Target, a glutaredoxin domain-containing protein from Clostridiaceae: MKYLLITSKGCNRCEIAKKLLEENGMEFKEVDAFSPEGIDAILTYNTNTNPAIIDTINKRVYSISEFREFIRLKNI

Starting nanobody, numbered sequentially along the chain: QVQLVETGGGLVQPGGSLKLSCAASGSISSMNVMGWYRQAPGKQRELVATMKSDGVIYSEDSVKGRFTISRDNAKNTVYLQMNSLKPEDTAVYYCNALLAGGGFRVYWGQGTQVTVSS

In silico complex, binder last:
């Protein structure tokens, strides 16, 4: 599993993040921020963006806008 | 800014009970989880129990049936009732809060010592 998508209840932008990952063929696991796994991921990757897209291979955290930019540059 | 203050630690004999309290001050978002971690000497900090703002509870298997987490949302206070205490429960207990808003924010208390010794 390459990506974790950290979400929370009441998250306005979480469906946007999920669709962005799906549309770009990314393998990901959706994790509730308030679950033990979510809390551990937030602490481990020092994540403060909500939602958070975590690349577990390269140990990199993206907001939605950062991930869009990453994808845009990759496709140039 | 959020501050977390723990109270209720101390020395107790095996089989005894303690009740920990953690009061949060400052601005708390409505979407949060508060809970307890513990760290014994030479060990990593480990999760004990959490309670979401909507009341959903998680407890580690080693403390289920012995420890009960509760909260008073009006006071932004979380409690840990610890019964049937064992020497292996000896640790510094830390209060933790994770708040969700435009980003995730994590806060820790200073910790309170719990010692279970005959």
């Amino acid at each position: 599993m390459k990506y974790l998508l950290i979400t929370s209840k009441g998250c306005n932008r979480c469906e946007i993040a999920k669709k962005l990952l799906e549309e770009n063929g990314m393998e990901f696991k959706e994790v509730d921020a308030f679950s033990p796994e979510g809390i551990d991921a937030i602490l481990t990757y020092n994540t403060n963006t909500n939602p958070a897209i975590i690349d577990t291979i390269n140990k990199r955290v993206y907001s939605i806008s950062e991930f869009r930019e990453f994808i845009r540059l990759k496709n140039i | 800014q959020v501050q977390l203050v723990e109270t209720g630690g101390g020395l107790v004999q095996p089989g005894g009970s303690l009740k920990l309290s953690c009061a949060a001050s400052g601005s708390i978002s409505s979407m949060n989880v508060m809970g307890w971690y513990r760290q014994a000497p030479g060990k990593q900090r480990e999760l004990v129990a959490t309670m979401k703002s909507d009341g959903v509870i998680y407890s580690e298997d080693s403390v289920k049936g012995r420890f009960t987490i509760s909260r008073d949302n009006a006071k932004n206070t979380v409690y840990l009732q610890m019964n049937s205490l064992k020497p292996e429960d000896t640790a510094v207990y830390y209060c933790n809060a994770l708040l969700a808003g435009g980003g995730f924010r994590v806060y820790w208390g200073q910790g309170t010592q719990v010692t279970v010794s005959s």

All structures and effects below are computed predictions, and none has been tested experimentally.

## Mutant 1

Could N32->R with T50->R weaken the nanobody's interaction with the target?

Prediction: Yes, it likely weakens it greatly.

N32 in CDR1 only grazes target F34, and T50 in CDR2 grazes target I39. With arginines, no reliable pose emerges, perhaps because long, charged side chains suit this hydrophobic patch poorly. The starting sequence remains the template, the best design so far.

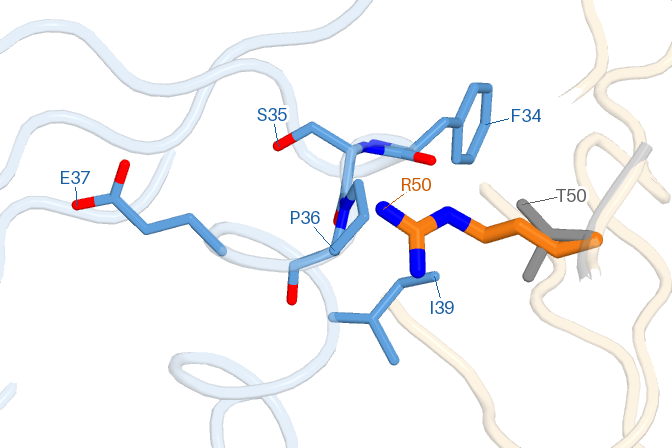
T50->R overlaid on the template's pose near target F34, P36 and I39, with the old side chain gray, the new one orange and target residues blue. In every panel, a dashed line is a polar contact in that particular model; the text counts only contacts that most of the models share.

## Mutant 2

Rate Y58->R with G101->Y: helps, hurts, or neutral?

Prediction: Hurts.

In CDR2, R58 trades tyrosine's packing on target P36 for a salt bridge with target D40. In CDR3, G101's backbone hydrogen bond to target N50 passes to G102, while Y101 finds no steady partner. Binder K52 loses its salt bridge to target D32, so the new contacts may not repay the losses. Neither mutation is kept.

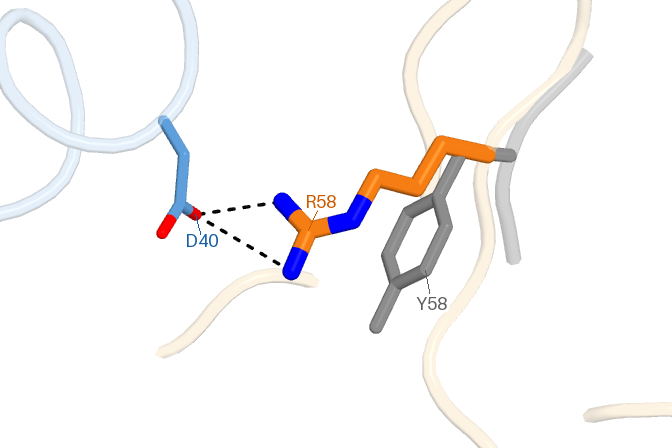
Y58->R beside target D40, with the template overlaid on the new pose.

## Mutant 3

Which direction does affinity move with T50->A and F104->L?

Prediction: Sharply downward.

F104 in CDR3 nestles among target I6, A33, I42, N48, T49 and N50, and its backbone bonds to that of N48. In the mutant the pose shifts: L104 lies against target F34 and N50, and A50 meets target L43. Leucine may be too small to replace the ring, though the alanine could also contribute. The template stands.

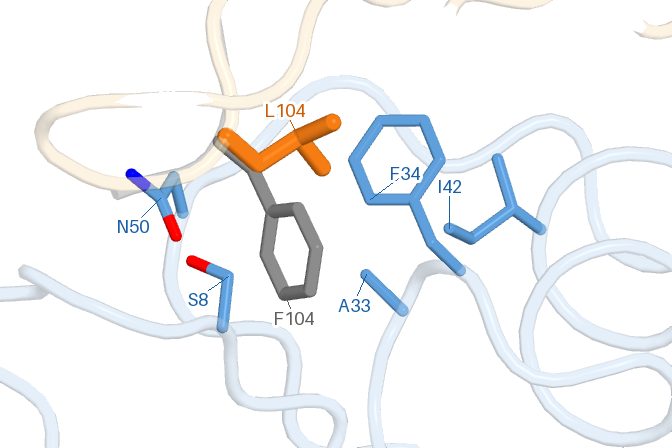
F104->L near target S8, F34 and N50, with the template overlaid on the new pose.

## Mutant 4

Is binding preserved, improved, or reduced following K52->Y and D54->Y in CDR2?

Prediction: Greatly reduced.

K52 pairs with target D32 and rests against target F34, whereas D54 has no stable contact. The mutant has no dependable pose. Tyrosine cannot form lysine's salt bridge, a plausible cause, although the two mutations are not separated. Both are discarded.

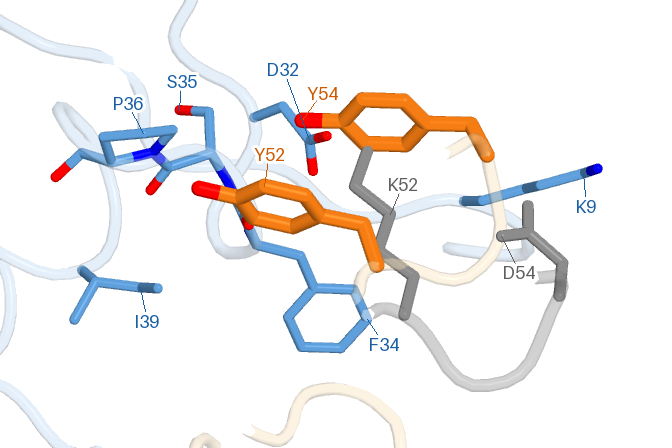
K52->Y and D54->Y overlaid on the template's pose near target K9, D32 and F34.

## Mutant 5

Could A100->L with G103->N in CDR3 weaken the interaction?

Prediction: Yes, probably by a wide margin.

A100 sits against target F34, and G103 skims the target's N48 to N50 loop. The mutant cannot be placed with confidence. Leucine may crowd F34, or asparagine may disturb the shape of CDR3. The template is unchanged.

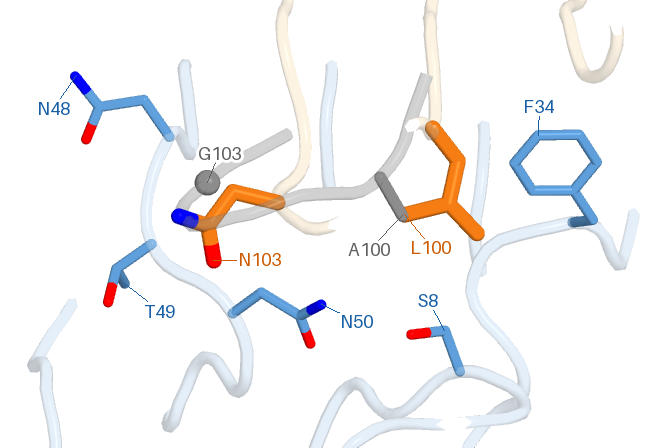
A100->L and G103->N near target F34, N48, T49 and N50.

## Mutant 6

Rate N32->G with L98->I: helps, hurts, or neutral?

Prediction: Helps.

In CDR3, I98 retains leucine's contacts with target F34 and I42 and also reaches I39. G32, like asparagine, only brushes F34. Framework Y37 gains target L43, and binder F104 gains F34 while losing its backbone bond to target N48. Broader hydrophobic packing may explain the gain, but neither mutation can be credited alone. This mutant becomes the template.

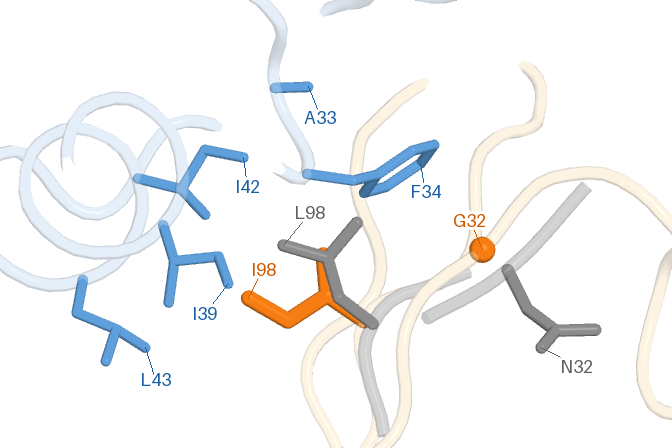
L98->I and N32->G near target F34, I39 and I42.

## Mutant 7

Which direction does affinity move with K52->R and I98->L?

Prediction: Nowhere; it stays about level.

R52 preserves both the salt bridge to target D32 and the packing on target F34, suggesting that either positive side chain serves. L98 gives up target I39, and binder F104 leaves F34, at little apparent cost. The template keeps K52 and I98.

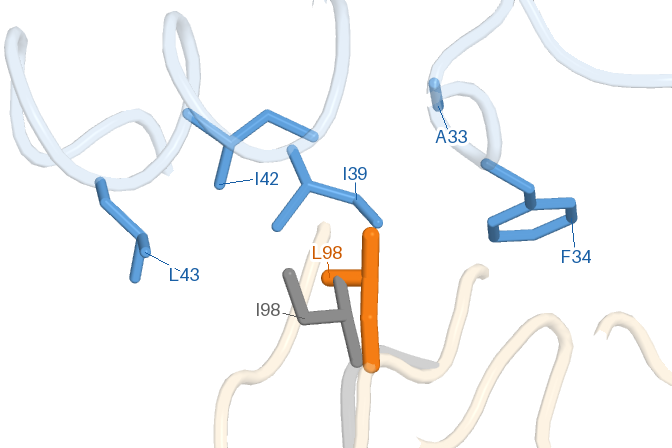
I98->L beside target F34, I39 and I42.

## Mutant 8

Is binding preserved, improved, or reduced following Y58->N and G103->K?

Prediction: Roughly preserved.

N58 still touches target P36, so an aromatic ring seems dispensable there. K103 lies against target N48, which glycine hardly reaches. Binder F104 regains its packing and backbone bond with N48 but loses target F34. With no clear advantage, the mutant is set aside.

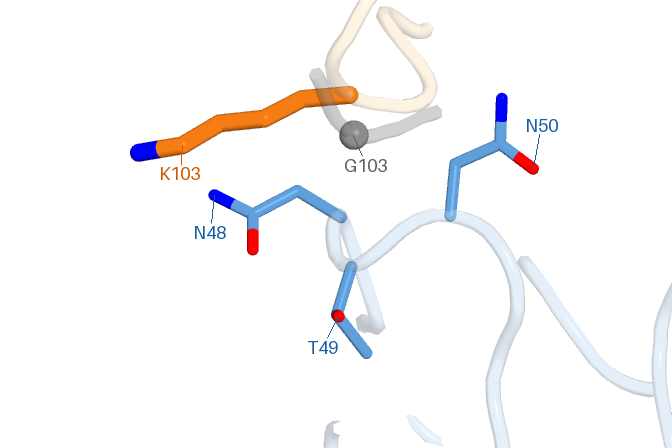
G103->K beside target N48, T49 and N50.

## Mutant 9

Could G32->L with V106->I weaken the interaction?

Prediction: Yes, it likely weakens it severely.

G32 lies at the edge of target F34, and V106 in CDR3 meets L43 on a target helix. Both mutations add hydrophobic bulk, yet no credible pose results. Crowding at either site is possible, but the contacts do not settle it. The template stays.

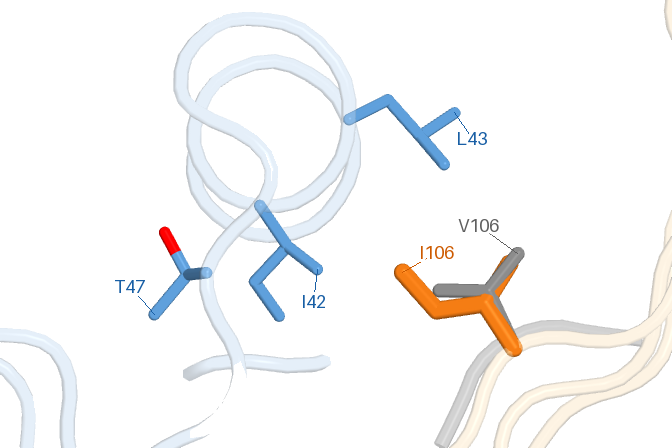
V106->I near target I42, L43 and T47.

## Mutant 10

Rate G101->A with G103->R: helps, hurts, or neutral?

Prediction: Helps.

R103 both lies along target N48 and hydrogen-bonds to it. A101 has no lasting contact, but neighboring G102 takes over the backbone bond to target N50. Binder F104 exchanges target F34 for packing and a backbone bond with N48. Arginine's hydrogen bond, which lysine lacks in mutant 8, may matter, though alanine could also steady the loop. Both mutations enter the template.

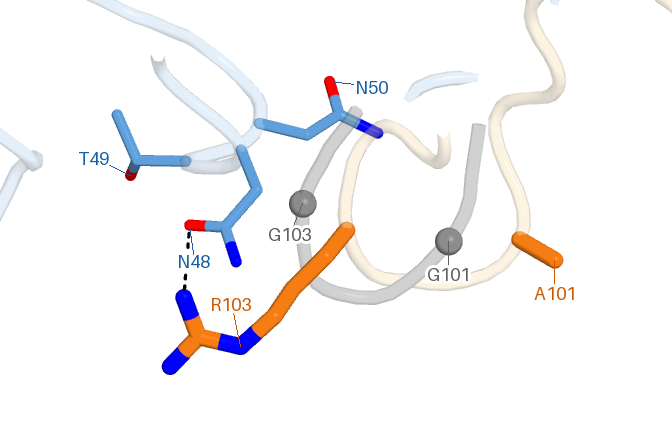
G103->R and G101->A beside target N48, T49 and N50.

## Mutant 11

Which direction does affinity move with G32->N and I98->L?

Prediction: Nowhere; it stays essentially put.

N32 remains peripheral to target F34, while L98 holds F34 and I42 and swaps target I39 for A33. Binder M31 gains F34, and Y37 loses target L43. This reverses mutant 6 with little effect, so that pair's benefit seems to depend on the surrounding sequence. The template retains G32 and I98.

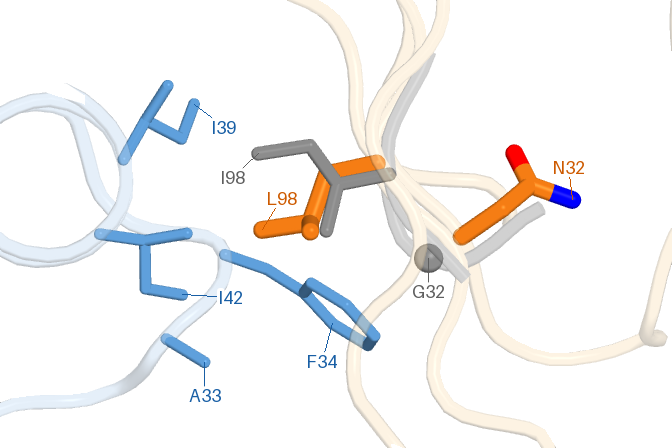
I98->L and G32->N near target A33, F34 and I42.

## Mutant 12

Is binding preserved, improved, or reduced following F104->M and V106->L?

Prediction: Strongly reduced.

The mutant yields no trustworthy pose. Flexible methionine may fill the hollow by target A33, I42 and T49 less well than a rigid ring, echoing mutant 3. Leucine may also fit less well than valine against target L43. Neither is adopted.

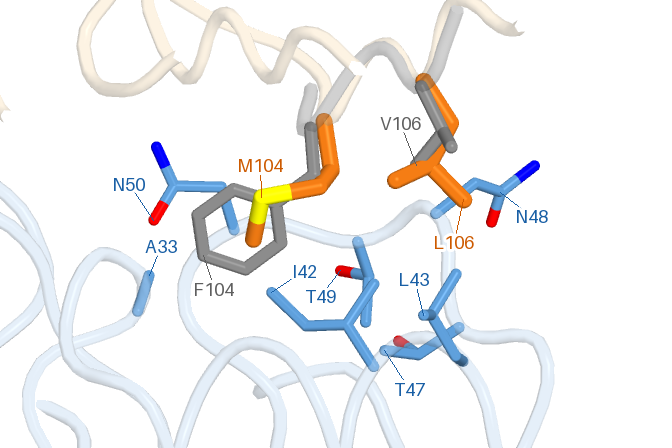
F104->M and V106->L near target A33, I42, L43 and T49.

## Mutant 13

Could T50->E with V106->K weaken the interaction?

Prediction: Yes, it likely weakens it.

K106 keeps target L43, adds I42, and hydrogen-bonds to target N46, N48 and the T47 backbone. E50 merely grazes target P36 and I39. Meanwhile, binder K52 loses its salt bridge to target D32, and R103 its hydrogen bond to N48. Those losses, or placing charges beside hydrophobic residues, may outweigh the new bonds. The template holds.

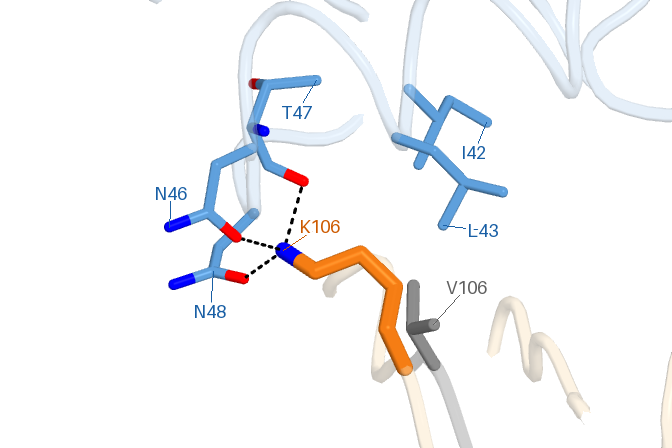
V106->K among target I42, L43, N46, T47 and N48.

## Mutant 14

Rate V33->F with Y58->M: helps, hurts, or neutral?

Prediction: Hurts badly.

F33 in CDR1 touches target F34 and I39 just as valine does, and M58 still meets target P36. Binder K52's salt bridge to target D32 disappears, however. The larger ring may push the partners out of alignment, but the contacts alone hardly explain so large a drop. Both mutations are rejected.

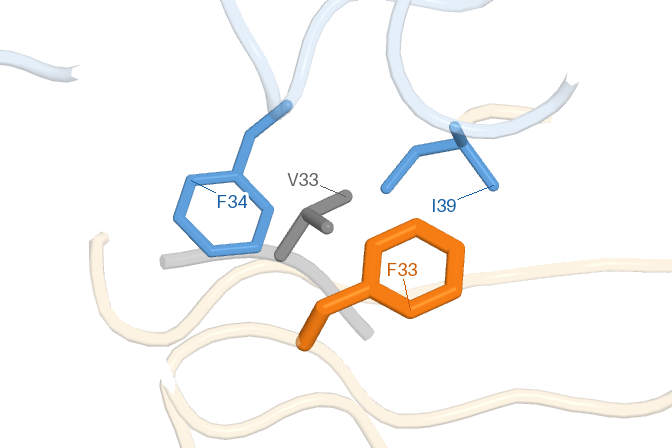
V33->F against target F34 and I39.

## Mutant 15

Which direction does affinity move with T50->Q and I98->L?

Prediction: Upward.

Where threonine scarcely reaches target I39, Q50 hydrogen-bonds to the backbone of target F34 and rests on P36. L98 covers target F34, I39 and I42 and adds A33. Since mutants 7 and 11 also carry I98->L without gain, the long, neutral glutamine is the likelier cause, though it is not tested alone. This mutant is the new template.

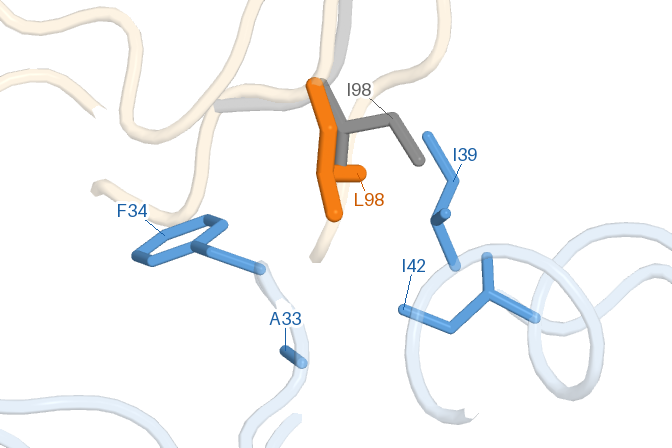
I98->L among target A33, F34, I39 and I42.

## Mutant 16

Is binding preserved, improved, or reduced following V33->T and Q50->K?

Prediction: Reduced, and steeply.

No convincing pose is found. Threonine puts a hydroxyl where valine meets target F34, and lysine puts a charge where glutamine bonds to that residue's backbone. Either could be costly, so the template keeps V33 and Q50.

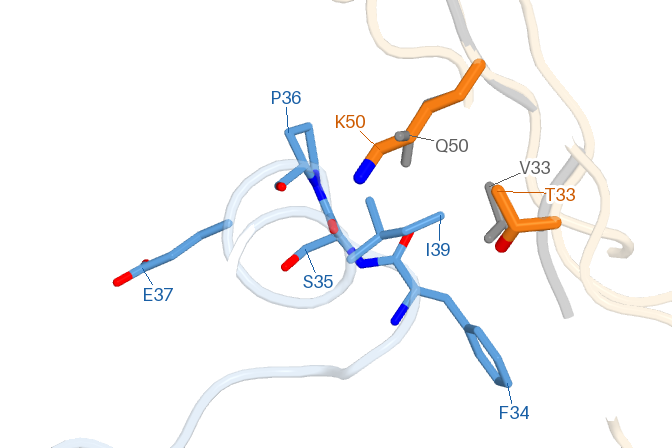
Q50->K and V33->T overlaid on the template's pose near target F34, P36 and I39.

## The final design

Mutant 15 is the best overall, with a confidently modelled interface and far better predicted binding than the start. It carries N32->G, T50->Q, G101->A and G103->R, with leucine restored at position 98.

Final sequence: QVQLVETGGGLVQPGGSLKLSCAASGSISSMGVMGWYRQAPGKQRELVAQMKSDGVIYSEDSVKGRFTISRDNAKNTVYLQMNSLKPEDTAVYYCNALLAAGRFRVYWGQGTQVTVSS

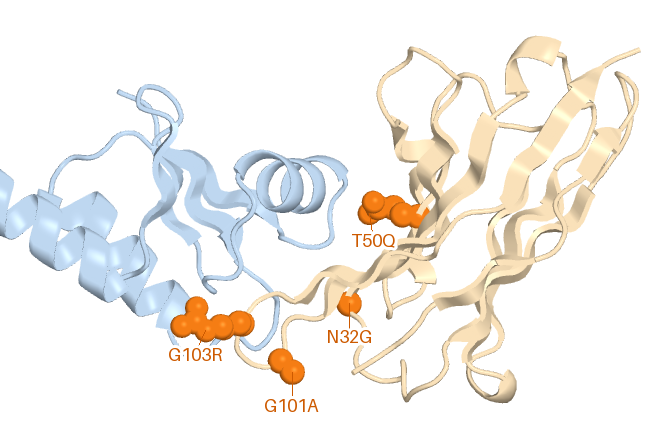
The final complex, with the target pale blue, the binder pale orange and side chains that differ from the start as orange spheres.

## What the target wants

The predictions favor hydrophobic cover for target F34 and the helix bearing P36, I39, I42 and L43. The binder supplies compact V33, A100 and V106, leucine or isoleucine at 98, and framework Y37, L47 and W108. Its F104 ring sits between target I42 and the N48 to N50 loop.

Around this core, they favor a positive residue at binder position 52 for target D32, glutamine at 50 for the target F34 backbone, and arginine at 103 for target N48, supported by backbone bonds from binder G102 and F104.

They disfavor replacing binder F104, adding bulk at 32, 33, 100 or 106, placing a charge at 50, and gaining polar contacts at the expense of the salt bridge to target D32. Because every mutation comes paired with another, these single-position preferences remain inferences.